# Design review: an antibody Fv against a putative quinol monooxygenase from Bacillus

The target is a putative quinol monooxygenase from Bacillus; the sequence may be one domain of it: MIIIHAIFQVDPAKKQSFLEEIQPLLHGSREESGNVSYDLYKDTEKENVYTMVEVWKDGEAVASHNTSEHFTSFVRACL

The starting design is an antibody Fv, with each chain numbered sequentially: VH: QVQLVESGGGVAQPGRSLRLSCAASGFNLNSYIIHWVRQAPGKGLEWVAGIMLHFSVTYYTDSVKGRFTISRDNSRSTLYLDINSLRAEDTAVYYCARGDFEGGLFATKLWGLGTLVTVSS VL: DIQVTQSPSSLSAFVGDRVTITCRASQGISSFFNWYQQKPGRAPKLLISSASSLERGVPSRFTASGSGTHFTLTISSLQPEDFATYYCQQNIFLLPAAFGGGTKVDIK

The structures described here are computed models, and the verdicts on each design come from predicted interface scores, not from measured affinities.

1. The change was heavy S56N, in CDR-H2. It is predicted to be neutral, so the starting design remained the running best. Ser56 rested against the target's Gln9 and paired with it backbone to backbone. Asn56 kept both contacts and added a hydrogen bond from its side chain to the Gln9 backbone. The backbone pairing was already in place, which may be why the extra bond counted for little.

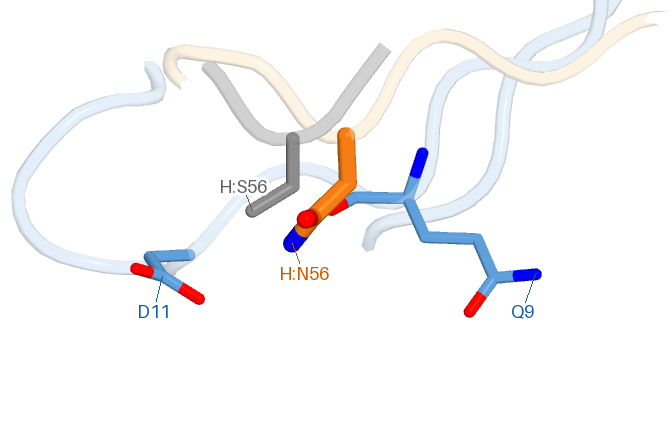
Close-up of heavy S56N beside target Gln9 and Asp11, with the old side chain in gray, the new one in orange and the target residues in blue. In every panel, a dashed line is a polar contact in that particular model; the text counts only contacts that most of the models share.

2. This design combined heavy S56T and V57I, both in CDR-H2, with light I92L in CDR-L3. By the score it was neither superior nor inferior, and the running best stayed as it was. Thr56 held the same contacts with target Gln9 as Ser56. Ile57 kept Val57's contact with target Phe8 and reached Cys78, while Leu92 kept Val62 and added Ala63. These are swaps between similar side chains, which probably explains the small effect.

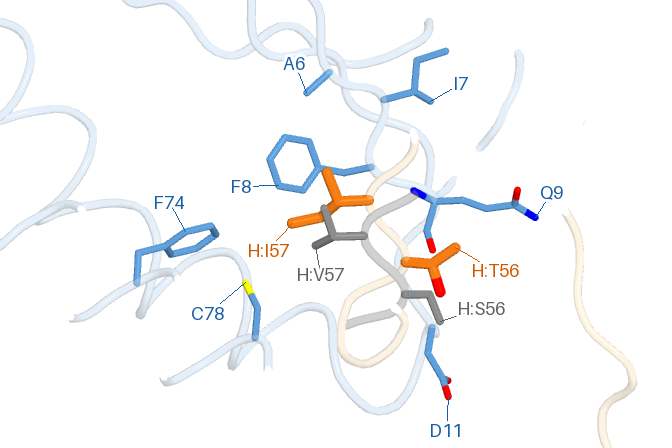
Close-up of heavy V57I and S56T, with target Ala6, Ile7, Phe8, Gln9, Asp11, Phe74 and Cys78.

3. Three heavy-chain changes were made together: S31V in CDR-H1, and H54M and S56T in CDR-H2. The design ranks worse, and none was carried forward. His54 had hydrogen-bonded to the target's Lys14 through its side chain and paired with Cys78 through its backbone. Met54 lost both bonds and lay against Cys78 and Leu79 instead. Val31 gained contact with Leu79, and Thr56 behaved like Ser56. Losing a polar partner for Lys14 is a plausible cause, though the changes were not separated.

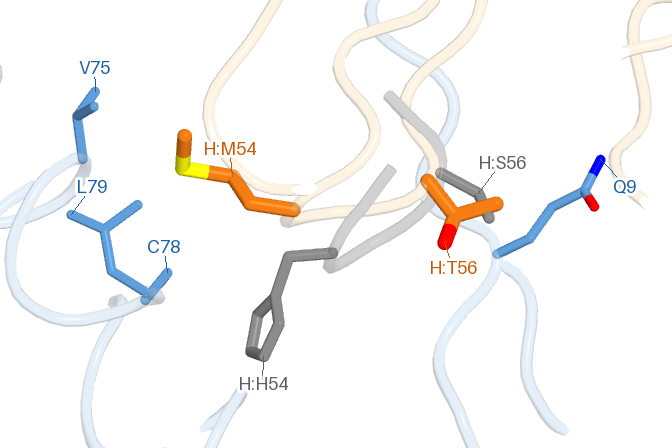
Close-up of heavy H54M and S56T, the old binder laid onto the new pose, with target Gln9, Val75, Cys78 and Leu79.

4. Here heavy F55W (CDR-H2), heavy F106W (CDR-H3) and light L94F (CDR-L3) were tried together. The set is predicted to be neutral, and the running best did not change. Phe55 sat against the target's Lys14, Ser17, Phe18 and Cys78; Trp55 kept all four and added Val10 and Phe74. Trp106, however, lost Phe106's contact with Val75. Phe94 touched Ala6 and Phe71, as Leu94 had. Gains at one site may have offset the loss at another.

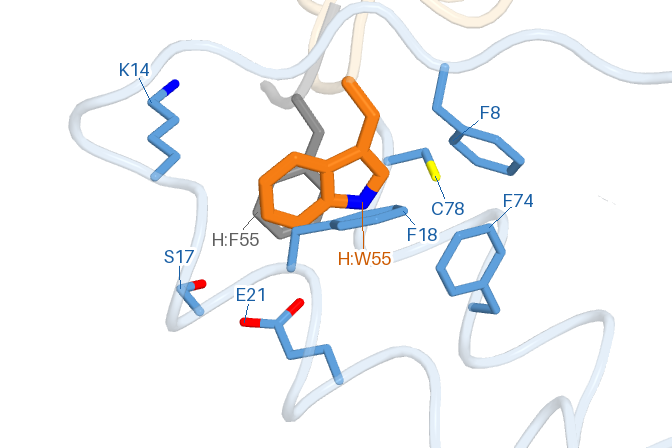
Close-up of heavy F55W, with target Phe8, Lys14, Ser17, Phe18, Glu21, Phe74 and Cys78.

5. The changes were heavy N30I (CDR-H1), heavy S56V (CDR-H2), heavy G104N (CDR-H3) and light L95M (CDR-L3). Together they are predicted to diminish binding, and all four were dropped. Val56 kept Ser56's contacts with target Gln9. Asn104 gained Thr72, and Met95 held Ile4 while adding Ile2. Residue 30 stayed at the edge of Leu79 throughout. Nothing in these contacts accounts for the lower rank.

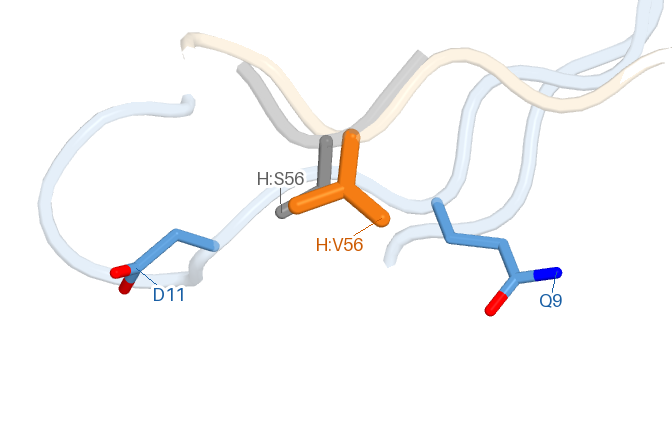
Close-up of heavy S56V, with target Gln9 and Asp11.

6. This design carried heavy M52K in CDR-H2 with light L94F and L95V in CDR-L3. It is expected to be a much weaker binder, and the running best was kept. Met52 had lain against the target's Cys78 and Leu79, Leu94 against Ala6 and Phe71, and Leu95 against Ile4. With the changes, the model no longer placed the binder reliably, so no new contacts can be read. A charged lysine suits a nonpolar patch poorly, which may have contributed, but the three changes cannot be told apart.

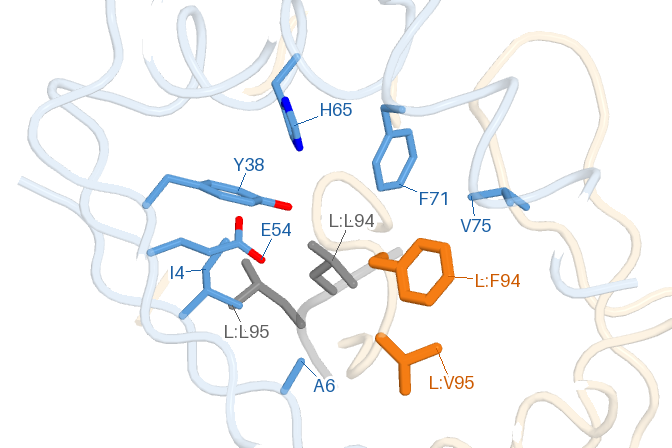
Close-up of light L94F and L95V, with target Ile4, Ala6, Tyr38, Glu54, His65, Phe71 and Val75.

7. Four changes were combined: heavy S31N (CDR-H1), heavy S56T (CDR-H2), and light I92L and L94P (CDR-L3). The design ranks better, and all four were carried into a new running best. Asn31 stayed at the margin of target Leu79, and Thr56 kept its backbone pairing with Gln9. Leu92 touched Val62 and Ala63. Pro94 exchanged Leu94's contacts with Ala6 and Phe71 for one with Ile4. S56T and I92L had been part of a neutral set, so S31N or L94P may matter more, but neither was tested alone.

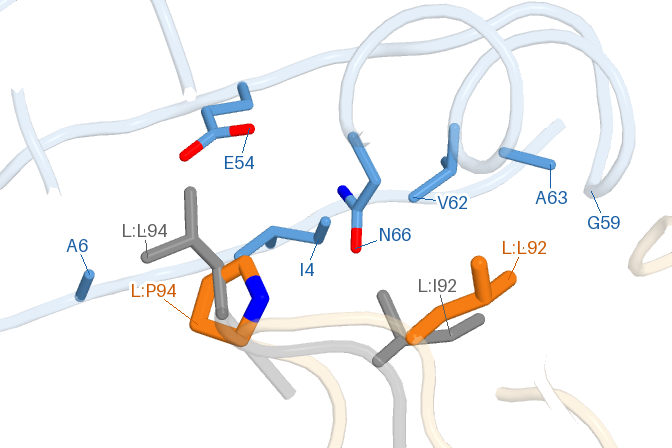
Close-up of light I92L and L94P, with target Ile4, Ala6, Glu54, Gly59, Val62, Ala63 and Asn66.

8. A single change, heavy I33V in CDR-H1, was made to the new running best. It is predicted to be neutral and was not kept. Both Ile33 and Val33 only grazed the target's Leu79. Removing a little nonpolar bulk from so slight a contact would be expected to change little.

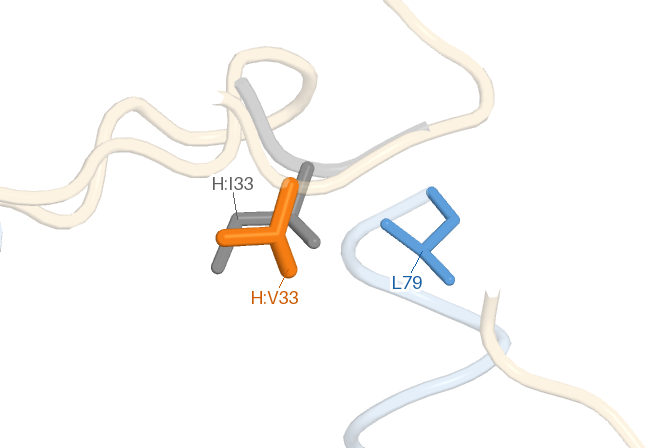
Close-up of heavy I33V, with target Leu79.

9. The changes were heavy F55W and T56S in CDR-H2 and light A97L in CDR-L3. By the score this design is inferior, and the running best stood. Trp55 kept target Lys14, Phe18 and Cys78 and gained Glu21 and Phe74, but gave up Ser17 and Ala77. Ser56 retained the backbone pairing with Gln9. Residue 97 had no steady contact with the target before or after. The contacts do not show which change did the harm.

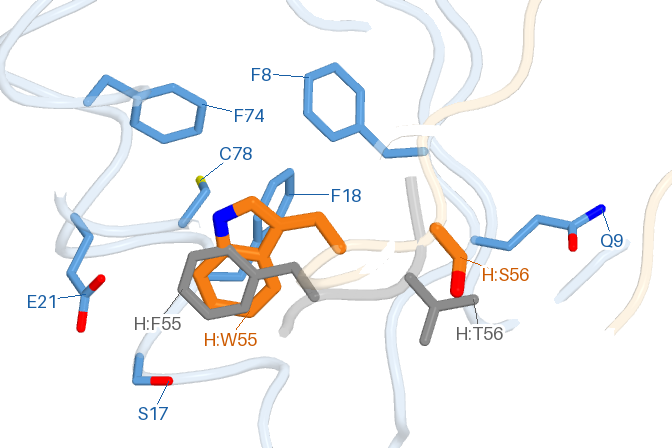
Close-up of heavy F55W and T56S, with target Phe8, Gln9, Ser17, Phe18, Glu21, Phe74 and Cys78.

10. This set was heavy N31S (CDR-H1), heavy M52I and V57I (CDR-H2), and light P94L (CDR-L3). It is predicted to be deleterious, and the running best kept its residues at all four positions. Ile52 had a looser hold on target Cys78 and Leu79 than Met52. Ile57 still met Phe8, and Leu94 still met Ile4. Nearby, His54 lost its backbone bonds to Lys14 and Cys78, and Phe55 lost Lys14. That weakening of CDR-H2 is the likeliest reason, whichever change caused it.

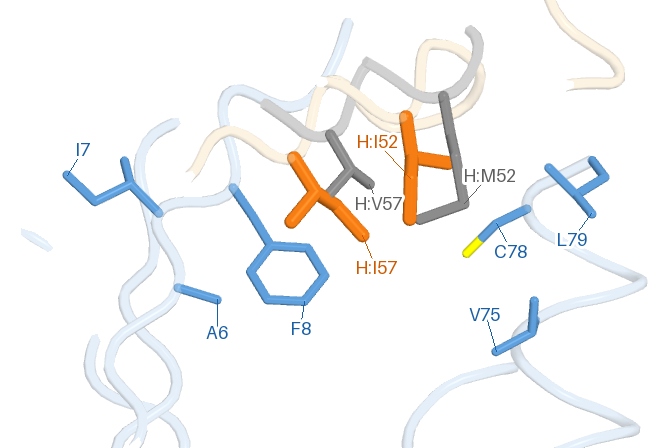
Close-up of heavy V57I and M52I, with target Ala6, Ile7, Phe8, Val75, Cys78 and Leu79.

11. Light L92W, in CDR-L3, was tested alone. It ranks about level with the running best, which was retained. Leu92 touched the target's Val62 and Ala63; Trp92 kept Val62 and exchanged Ala63 for Ile2. Elsewhere, small contacts were both gained and lost. The larger aromatic ring seems to be tolerated here without being needed.

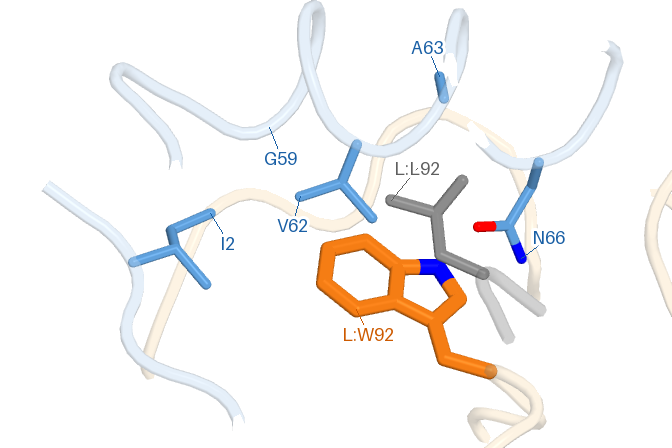
Close-up of light L92W, with target Ile2, Gly59, Val62, Ala63 and Asn66.

12. Three light-chain changes were joined: F32Y in CDR-L1, and N91H and F93L in CDR-L3. No real change in binding is predicted, and none was adopted. Tyr32 kept Phe32's contacts with target Ala63, Asn66 and Thr67 and added a side-chain hydrogen bond to the Thr67 backbone. His91, like Asn91, stayed at the fringe of Asn66. Leu93 preserved both the backbone bond to Asn66 and the contact with Phe71. With the main contacts intact, a level result is unsurprising.

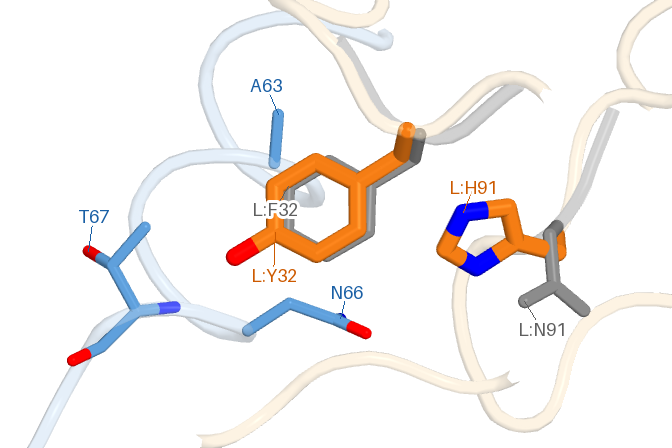
Close-up of light F32Y and N91H, with target Ala63, Asn66 and Thr67.

13. The changes were heavy I33L in CDR-H1 with heavy M52I and V57I in CDR-H2. Together they are predicted to boost binding, and all three joined the running best. Leu33 still only skimmed target Leu79, Ile52 kept Met52's contacts with Cys78 and Leu79, and Ile57 kept Phe8. Phe106 gained Leu79, but His54 lost its backbone pairing with Cys78, and Phe55 lost Ser17 and Ala77. The contacts do not explain the gain. M52I and V57I had also appeared in a set that ranked worse, so their value seems to depend on their companions.

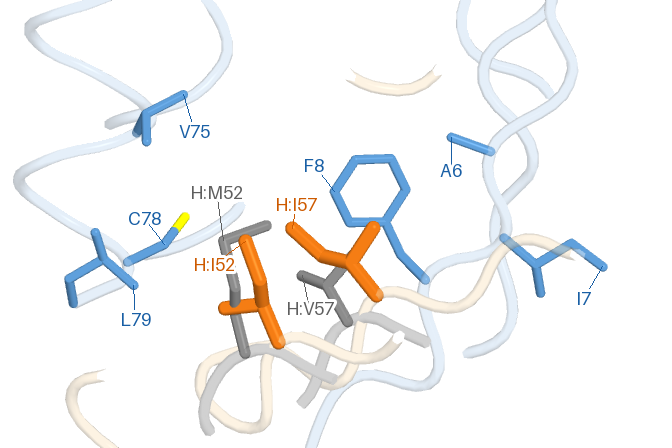
Close-up of heavy M52I and V57I, with target Ala6, Ile7, Phe8, Val75, Cys78 and Leu79.

14. Heavy I57F, in CDR-H2, was made alone. The resulting design is expected to be a stronger binder and became the running best. Ile57 had touched the target's Phe8; Phe57 held that contact and added Ala6. Thr56 next door also gained a side-chain hydrogen bond to the Gln9 backbone. A larger aromatic side chain probably covers this nonpolar surface better.

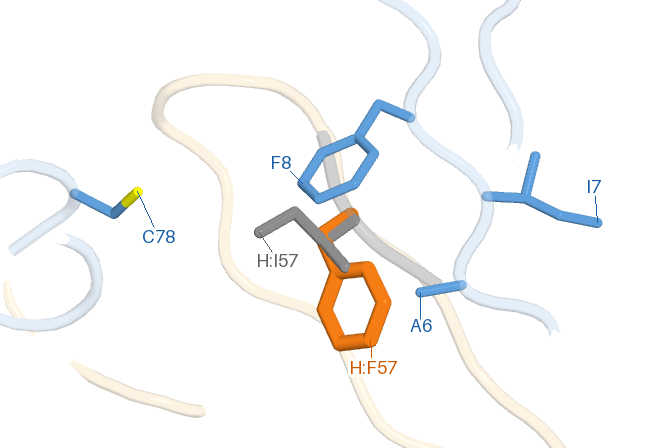
Close-up of heavy I57F, with target Ala6, Ile7, Phe8 and Cys78.

15. Four changes came together: heavy Y32T (CDR-H1), heavy F55I (CDR-H2), light I29T (CDR-L1) and light L92I (CDR-L3). The design ranks far worse, and all were rejected. Phe55 had touched target Lys14, Phe18, Phe74 and Cys78; Ile55 kept only Cys78 and picked up Phe8. Ile52 lost Cys78 and Leu79, and His54 lost its backbone bond to Lys14. Ile92 gave up Gly59, while residues 32 and 29 had made only marginal contacts. The smaller, non-aromatic residue at 55 is a likely contributor, though not an isolated one.

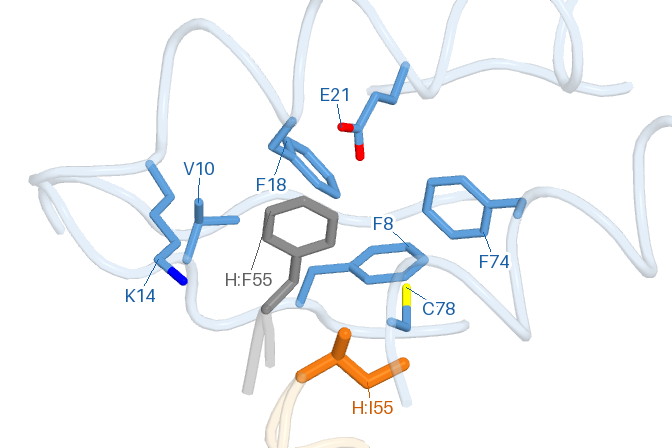
Close-up of heavy F55I, with target Phe8, Val10, Lys14, Phe18, Glu21, Phe74 and Cys78.

16. This design brought together heavy N31S (CDR-H1), heavy F55W (CDR-H2), light F33L (CDR-L1) and light L95K (CDR-L3). It is predicted to be deleterious, and the running best was unchanged. Ser31 lost Asn31's firm contact with target Leu79. Trp55 gained Phe8, Glu21 and a backbone pairing with Gln9 but lost Cys78. Lys95 lay against Ile2 and Ile4, and residue 33 had no steady contact either way. A charged group beside two isoleucines is a poor match and may have contributed.

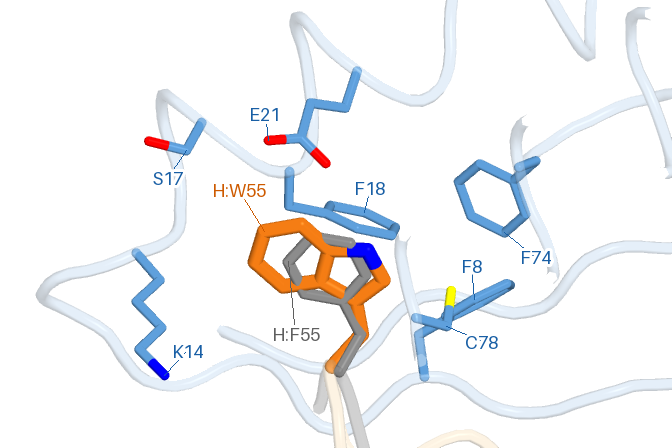
Close-up of heavy F55W, with target Phe8, Lys14, Ser17, Phe18, Glu21, Phe74 and Cys78.

The best design overall was the one completed by heavy I57F, and it is predicted to be far better than the start. It carries heavy S31N, I33L, M52I, S56T and V57F, and light I92L and L94P: VH: QVQLVESGGGVAQPGRSLRLSCAASGFNLNNYLIHWVRQAPGKGLEWVAGIILHFTFTYYTDSVKGRFTISRDNSRSTLYLDINSLRAEDTAVYYCARGDFEGGLFATKLWGLGTLVTVSS VL: DIQVTQSPSSLSAFVGDRVTITCRASQGISSFFNWYQQKPGRAPKLLISSASSLERGVPSRFTASGSGTHFTLTISSLQPEDFATYYCQQNLFPLPAAFGGGTKVDIK

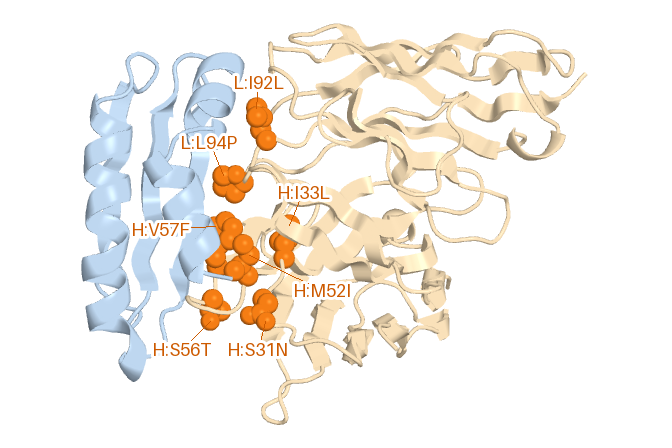
The whole final complex, with the target in pale blue, the binder in pale orange and the side chains that differ from the start as orange spheres.

The predictions favor a binder that meets this target mainly through CDR-H2, supported by CDR-H3 and the light chain. Heavy 57 wants a large nonpolar side chain against target Ala6 and Phe8; Phe there has the clearest support, having been tested alone. Heavy 55 is best left as Phe, against Lys14, Phe18, Phe74 and Cys78: Trp never improved a design in three sets, and Ile appeared in a far worse one. Heavy 52 should stay nonpolar beside Cys78 and Leu79. His54 is worth keeping for its bonds to Lys14, although its only replacement came with other changes. At heavy 56 the backbone pairing with Gln9 survived every side chain tried, so the choice there seems secondary. Asn at heavy 31 is favored, more tentatively, since both returns to Ser fell in sets that ranked worse.

On the light chain, residue 92 needs a nonpolar side chain near Val62 and accepts Leu or Trp. Pro94 and Leu95 suit the surface around Ile4, and every set that replaced Leu95 ranked worse. Phe32 serves well against Ala63, Asn66 and Thr67, with Tyr apparently tolerated. What to avoid is lysine facing the nonpolar patches and the loss of aromatic bulk at heavy 55, with the caution that both were seen only in combination.